# Side-chain substitutions in a minibinder against NADH-quinone oxidoreductase subunit F

The starting design is a helical minibinder of 94 residues, and modelling finds no reliable way to seat it on its target, NADH-quinone oxidoreductase subunit F from Bacteroidales. All structures and binding outcomes described here are computed predictions rather than measurements.

The target sequence, which may be one domain of the subunit: METKIKDITGAEITVTDLKEAVRQCRECLASPYLMPSGHTVGENHAYMLRQLLALQRRKREHGGQRP

The starting design: PGEGEPYSREAKEKLARELRRLAKFLKAMGINPDVVAAANKAVSRVKSEPLTRRLINELIRALRRIKRNKGDLSRADKVALSVLVQILEGAKKQ

Structure prediction before any mutation:
């Protein structure tokens, strides 16, 4: 199963540790610092968090189905 | 504050916390290990040295040097470096 997401600028990122990525992404949601794009660091992490949670949901749904 | 004048303890702790949070996220996302190492080194320096405009500028220059000179960085790695620089730039405006 491919574990890739995109950040808000379109950069593709391979997720190495999904549980930790979700945990750390949540810690960054309030960051007010601006990226060159004009988005905040917090907005970028919120964008990525939605994708990470979807991956986490899919992992849970398929984890008991493997032979 | 002037180049050598220390920022407040609160500003120092906030910057260290933000950089550490980002460094942990970058590691979890499989960002180039040299970029993650640079972020962790920045955290260490912010925690162990007086936070001054001089220190922040040194950290920014080191991160920009990596972005400019390391030939095996993905677009995601370059974005991560840019975000680290932006956090440091924001901290200078305290």
């Amino acid at each position: 199963m491919e574990t890739k997401i995109k950040d808000i600028t379109g950069a593709e990122i391979t997720v190495t540790d999904l549980k930790e990525a979700v945990r750390q992404c949540r810690e960054c949601l309030a960051s007010p610092y601006l990226m060159p794009s004009g988005h905040t660091v917090g907005e970028n992490h919120a964008y990525m968090l939605r994708q990470l949670l979807a991956l986490q949901r899919r992992k849970r749904e398929h984890g008991g189905q493997r032979p | 504050p002037g180049e050598g004048e220390p920022y407040s303890r609160e500003a120092k702790e906030k910057l260290a916390r933000e950089l550490r949070r980002l460094a942990k996220f970058l590691k979890a996302m499989g960002i180039n290990p040299d970029v993650v190492a640079a972020a962790n080194k920045a955290v260490s320096r912010v925690k162990s040295e007086p936070l001054t405009r001089r220190l922040i500028n040194e950290l920014i220059r080191a991160l920009r040097r990596i972005k400019r000179n390391k030939g095996d960085l993905s677009r995601a790695d370059k974005v991560a470096l840019s975000v680290l620089v932006q956090i440091l730039e924001g901290a200078k405006k305290q």

Every substitution is made in the binder. Each variant is built from the best design so far and compared with it.

## Positions along helices 1 and 4

Phenylalanine in place of Met29, in helix 1, is predicted to be harmful. A flexible side chain gives way to a rigid ring, but neither design has a dependable placement, so contacts cannot explain the loss. Met29 stays.

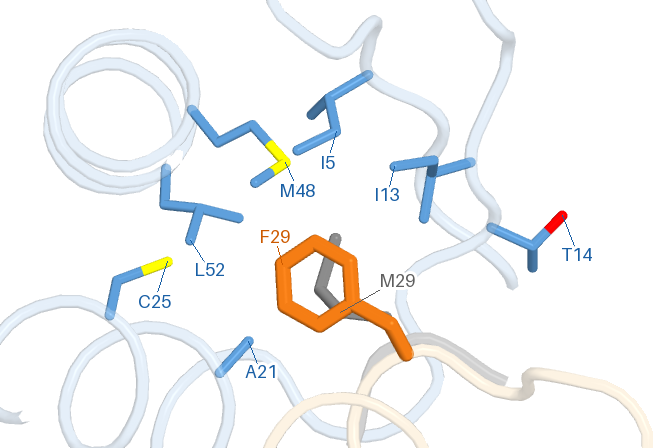
Phenylalanine (orange) in place of Met29 (gray), with target residues in blue, including Ile5, Ile13, Ala21 and Leu52. Each close-up shows one of several predicted models, with close polar atoms joined by dashes; some don't hold up in repeat predictions, and the text doesn't count them.

With valine in place of Ile87, in helix 4, predicted binding is essentially unchanged. Shortening this branched hydrophobic side chain by one carbon leaves the binder's position just as uncertain, and the substitution is not kept.

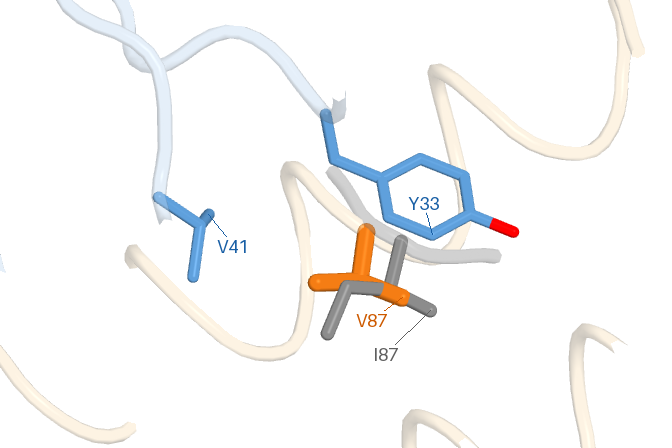
Valine in place of Ile87, with target Tyr33 and Val41.

Glutamine in place of Glu18, in helix 1, has a negative predicted effect. It removes a charge while preserving size, but no partner on the target can be assigned to either residue. Glu18 is retained.

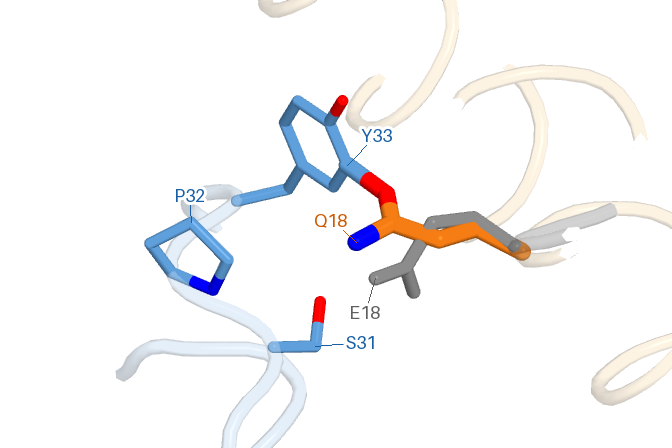
Glutamine in place of Glu18, with target Ser31, Pro32 and Tyr33.

Valine in place of Arg75, in helix 4, reduces predicted binding and is set aside. Valine lacks arginine's reach and charge and is less suited to a helix, although without a settled complex these remain only possible causes.

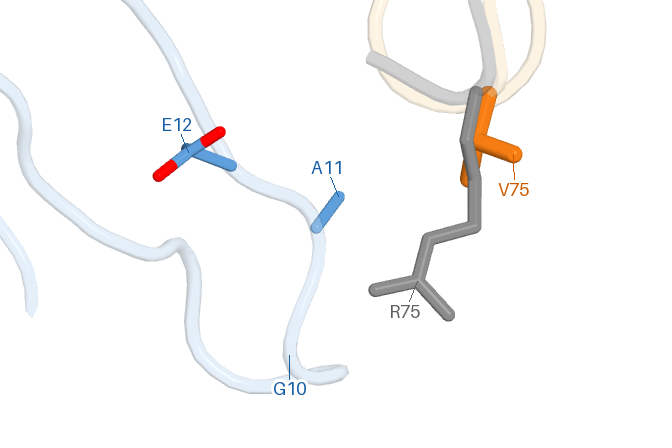
Valine in place of Arg75, with target Gly10, Ala11 and Glu12.

Leucine in place of Phe25, together with lysine in place of Gln86, is predicted to destabilize the complex. Helix 1 loses a ring and helix 4 gains a charge. The placement remains unresolved and the two effects cannot be separated, and neither substitution is kept.

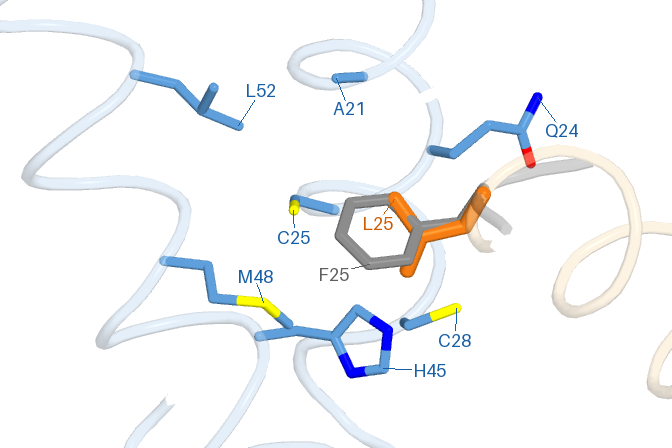
Leucine in place of Phe25, with target Gln24, Cys25, His45 and Met48.

Alanine in place of Leu22, in helix 1, is predicted to be harmful, so the leucine stays. Trimming it could weaken packing within the binder or against the target, but there are no trustworthy contacts to decide the matter.

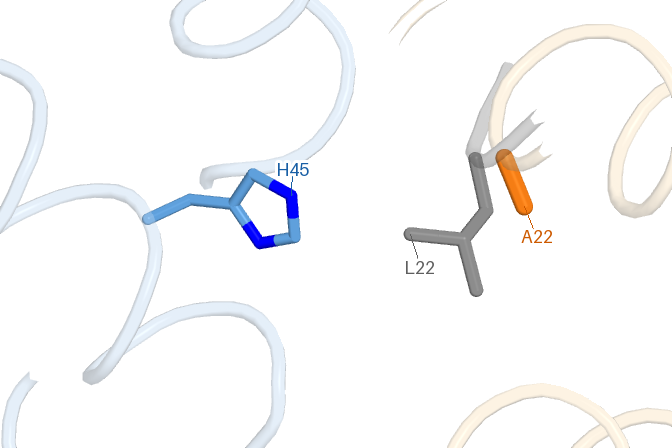
Alanine in place of Leu22, with target His45.

For leucine in place of Ala76 combined with glycine in place of Ala91, both in helix 4, the predicted effect is negative. Added bulk or a loosened helix might be responsible, but this variant too has no defined interface. The starting design remains the best so far.

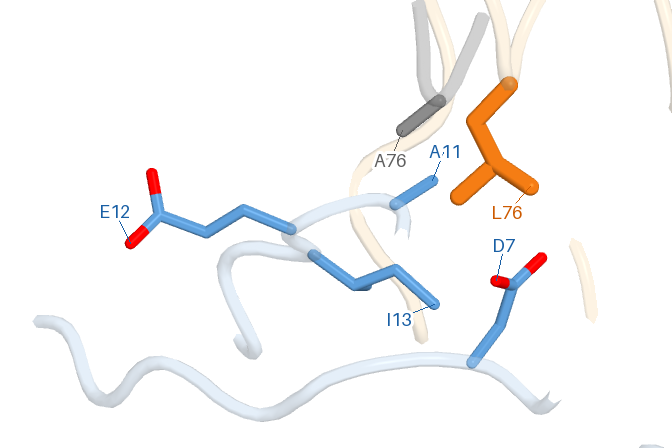
Leucine in place of Ala76, with target Asp7, Ala11, Glu12 and Ile13.

## Positions 87 and 25

Tyrosine in place of Ile87 improves predicted binding greatly. The binder now takes a definite position, with the ring against target Tyr33, in a loop, and Val41, in a helix, while the hydroxyl forms a hydrogen bond to target Ser31. Neither isoleucine nor valine achieves this placement, which suggests that the site rewards a longer, aromatic side chain with a polar tip. Tyr87 is carried forward.

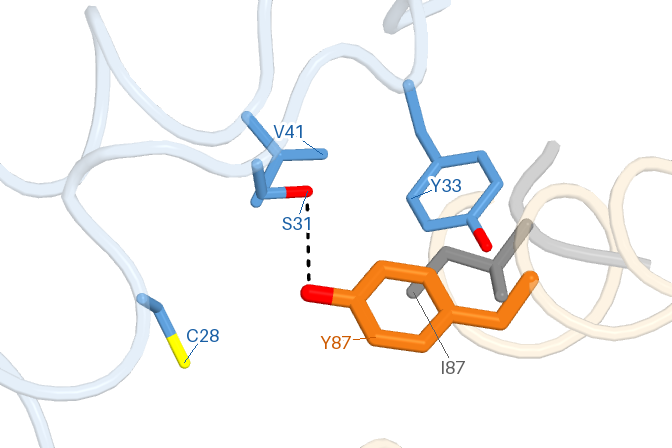
Tyrosine in place of Ile87, with target Cys28, Ser31, Tyr33 and Val41.

Valine in place of Phe25 is predicted to destabilize the complex severely. In the best design so far, the phenyl ring rests on Gln24, Cys25, His45 and Met48 of the target's helices, whereas with valine the binder can no longer be placed reliably. Valine is probably too short to span this surface, and Phe25 stays.

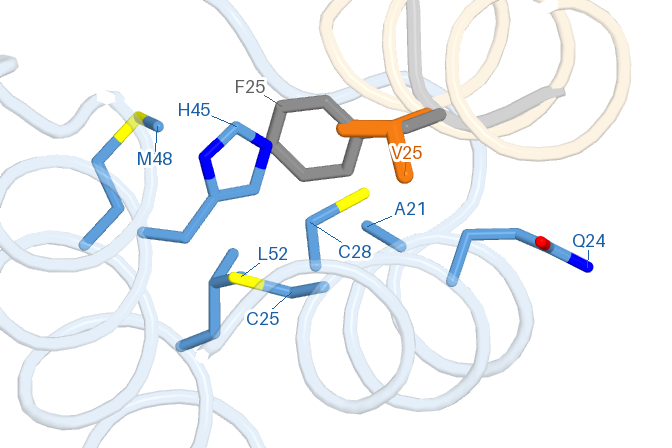
Valine in place of Phe25, laid onto the earlier design's pose, with target Gln24, Cys25, His45 and Met48.

## The surface around target His45

Glutamate in place of Val83, in helix 4, is predicted to be helpful. Valine touches only target Val41. Glutamate keeps that contact, reaches target Met35 and forms hydrogen bonds to target Asn44 and His45. It appears to suit a mixed site, with its methylene groups against hydrophobic residues and its carboxylate among polar ones. Elsewhere, binder Met29 gains contact with target Ala21, and binder Ser82 parts from target Pro36. Glu83 joins Tyr87 in the best design so far.

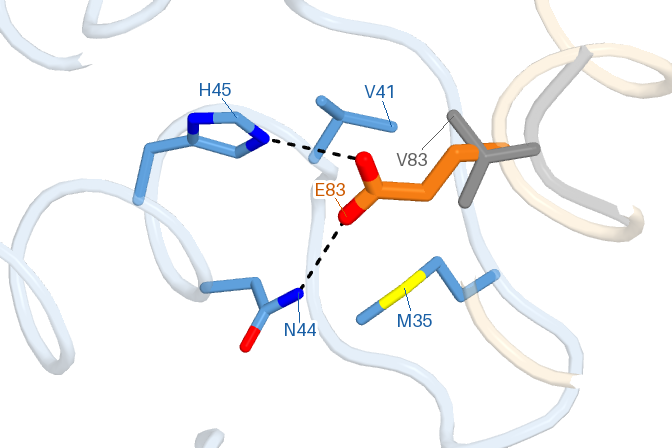
Glutamate in place of Val83, with target Met35, Val41, Asn44 and His45.

With lysine in place of Glu83, predicted binding is sharply reduced, and no dependable arrangement of the complex remains. Lysine reverses the charge and cannot accept hydrogen bonds as a carboxylate does, so it is probably a poor partner for target Asn44 and His45. Glu83 is retained.

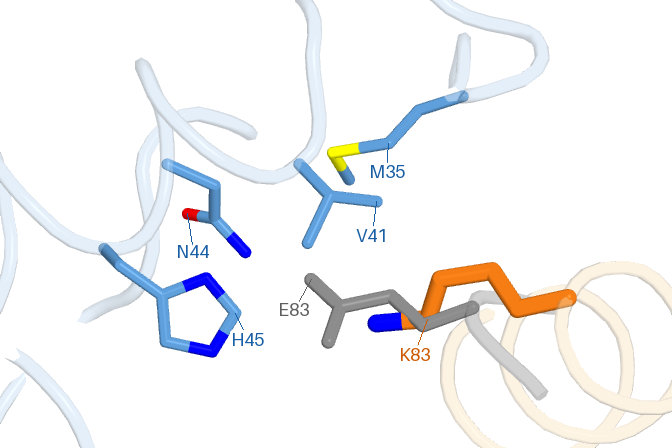
Lysine in place of Glu83, with target Met35, Val41, Asn44 and His45.

Aspartate in place of Phe25 has a strongly negative predicted effect. The ring at this stage covers target Ala21 as well as Gln24, Cys25, His45 and Met48, and without it the binder's position again becomes uncertain. Burying a charge is likely to be costly, but uncharged valine also fares badly, so the loss of a broad packing surface is the simpler shared explanation. Phe25 is kept.

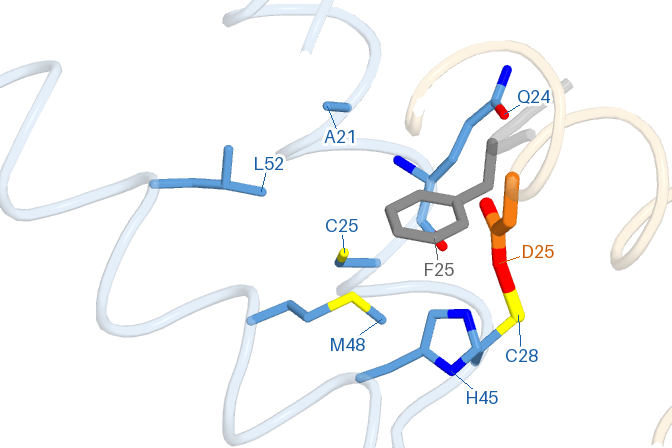
Aspartate in place of Phe25, with target Ala21, Gln24, Cys25, His45 and Met48.

## The target loop from Ser31 to Pro36 and its flanking helices

Phenylalanine in place of Gln86 is predicted to be very harmful. Glutamine lies against target Leu34, whereas the ring meets target Met35 and Pro36, and binder Glu83 loses its own contact with Met35. The bulky ring may disturb the fit of helix 4 against this loop, even though it finds hydrophobic partners. The substitution is dropped.

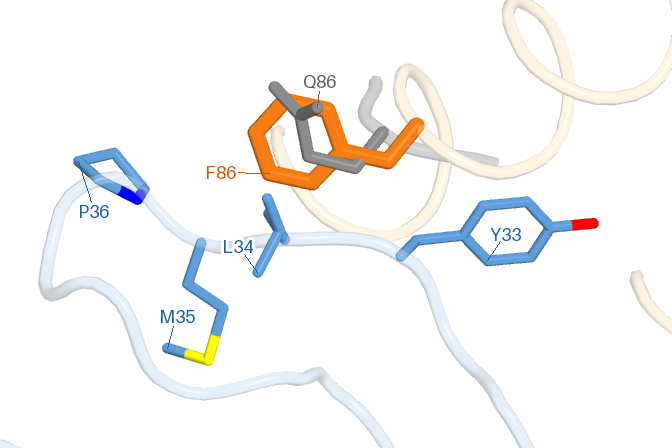
Phenylalanine in place of Gln86, with target Tyr33, Leu34, Met35 and Pro36.

Histidine in place of Arg21, in helix 1, is predicted to stabilize the complex. Arginine lies against target Glu27 and forms a salt bridge with it. Histidine gives up the salt bridge, keeps the packing and adds a hydrogen bond to target Gln24. A compact ring making a directed bond may be worth more here than an ion pair on a long, flexible side chain. His21 is carried forward.

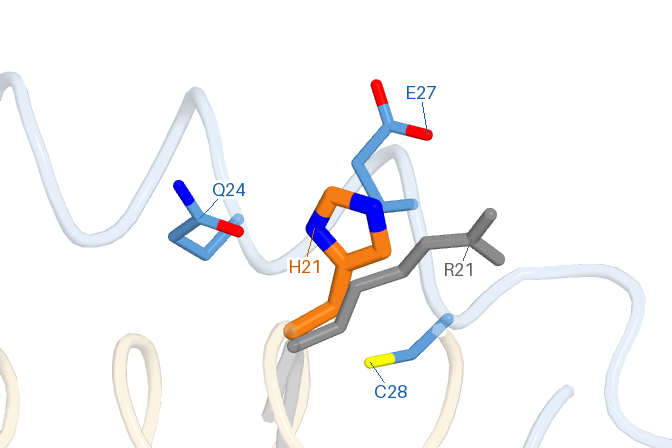
Histidine in place of Arg21, with target Gln24, Glu27 and Cys28.

Aspartate in place of Ser82, together with alanine in place of Gln86, improves predicted binding. Ser82 has no consistent partner, while Asp82 rests against target Met35 and Pro36. Gln86 only grazes target Tyr33 and Leu34 by this point, while Ala86 settles against Tyr33. Binder Tyr87 also gains packing against target Ser31, and binder Arg75 loses a hydrogen bond to target Thr9. A small, helix-favoring alanine may let the loop fit more closely, but neither substitution is tested alone, so the gain belongs to the pair. Both are kept.

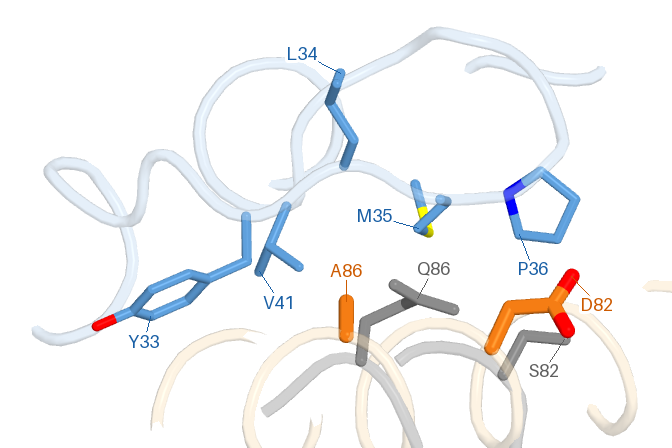
Aspartate in place of Ser82 and alanine in place of Gln86, with target Tyr33, Leu34, Met35 and Pro36.

With tyrosine in place of Glu83, the predicted effect is strongly negative. Tyrosine contacts target Met35, Val41, Asn44 and His45 and keeps a hydrogen bond to Asn44, but the bond to His45 disappears. Packing is also lost between binder Ala76 and target Ile13 and between binder Tyr87 and target Ser31, although binder Arg75 regains its bond to target Thr9. These scattered changes suggest that the ring is too large for the site and shifts helix 4. Glu83 stays.

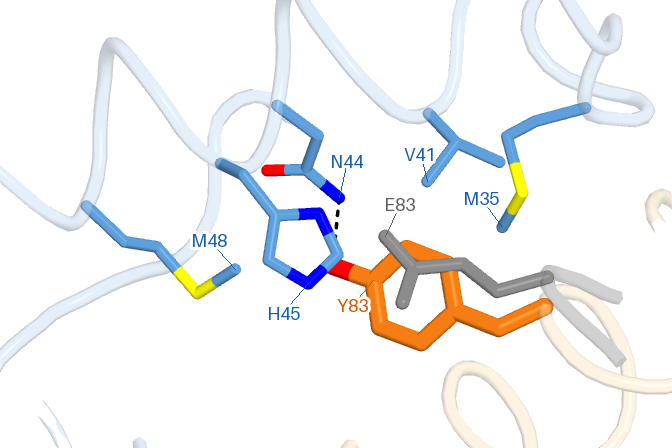
Tyrosine in place of Glu83, with target Met35, Val41, Asn44, His45 and Met48.

## The interface as a whole

The best design overall carries His21, Asp82, Glu83, Ala86 and Tyr87. Its predicted binding is greatly improved over that of the starting design, and its modelled interface is well defined.

Its sequence: PGEGEPYSREAKEKLARELRHLAKFLKAMGINPDVVAAANKAVSRVKSEPLTRRLINELIRALRRIKRNKGDLSRADKVALDELVAYLEGAKKQ

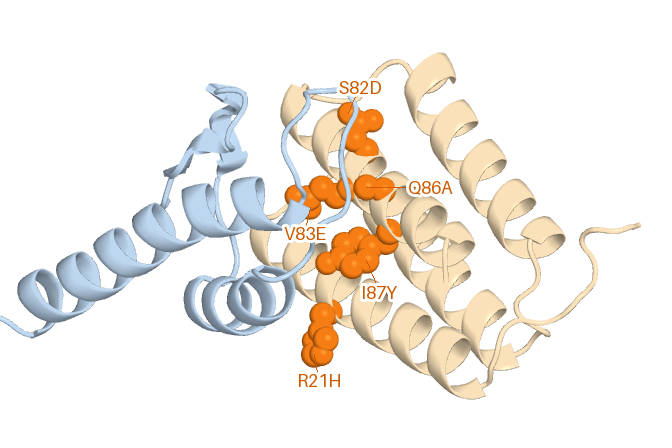
The whole final complex, with the target in pale blue, the binder in pale orange and the side chains that differ from the start as orange spheres.

Two binder helices carry the interface. On helix 1, the predictions favor a large aromatic residue at position 25, covering the target surface around Cys25 and Met48, and histidine at position 21, bonded to target Gln24. Binder Met29 fits among target Ile5, Ile13, Val15, Ala21 and Leu52, and is preferred to phenylalanine in the one early comparison. Beside it, binder Lys27 and Ala28 form backbone hydrogen bonds with target Thr16, and Ala28 also with Asp17, although no variant probes these two positions.

On helix 4, the predictions favor tyrosine at position 87, which combines packing on target Tyr33 and Val41 with a hydrogen bond to Ser31, and glutamate at position 83, which bonds to both Asn44 and His45 of the target. Aspartate at 82 and alanine at 86 are favored as a pair against the target loop. The predictions weigh most heavily against a short side chain at binder position 25, whether hydrophobic or charged, a positive charge or bulky ring at 83, and a bulky ring at 86.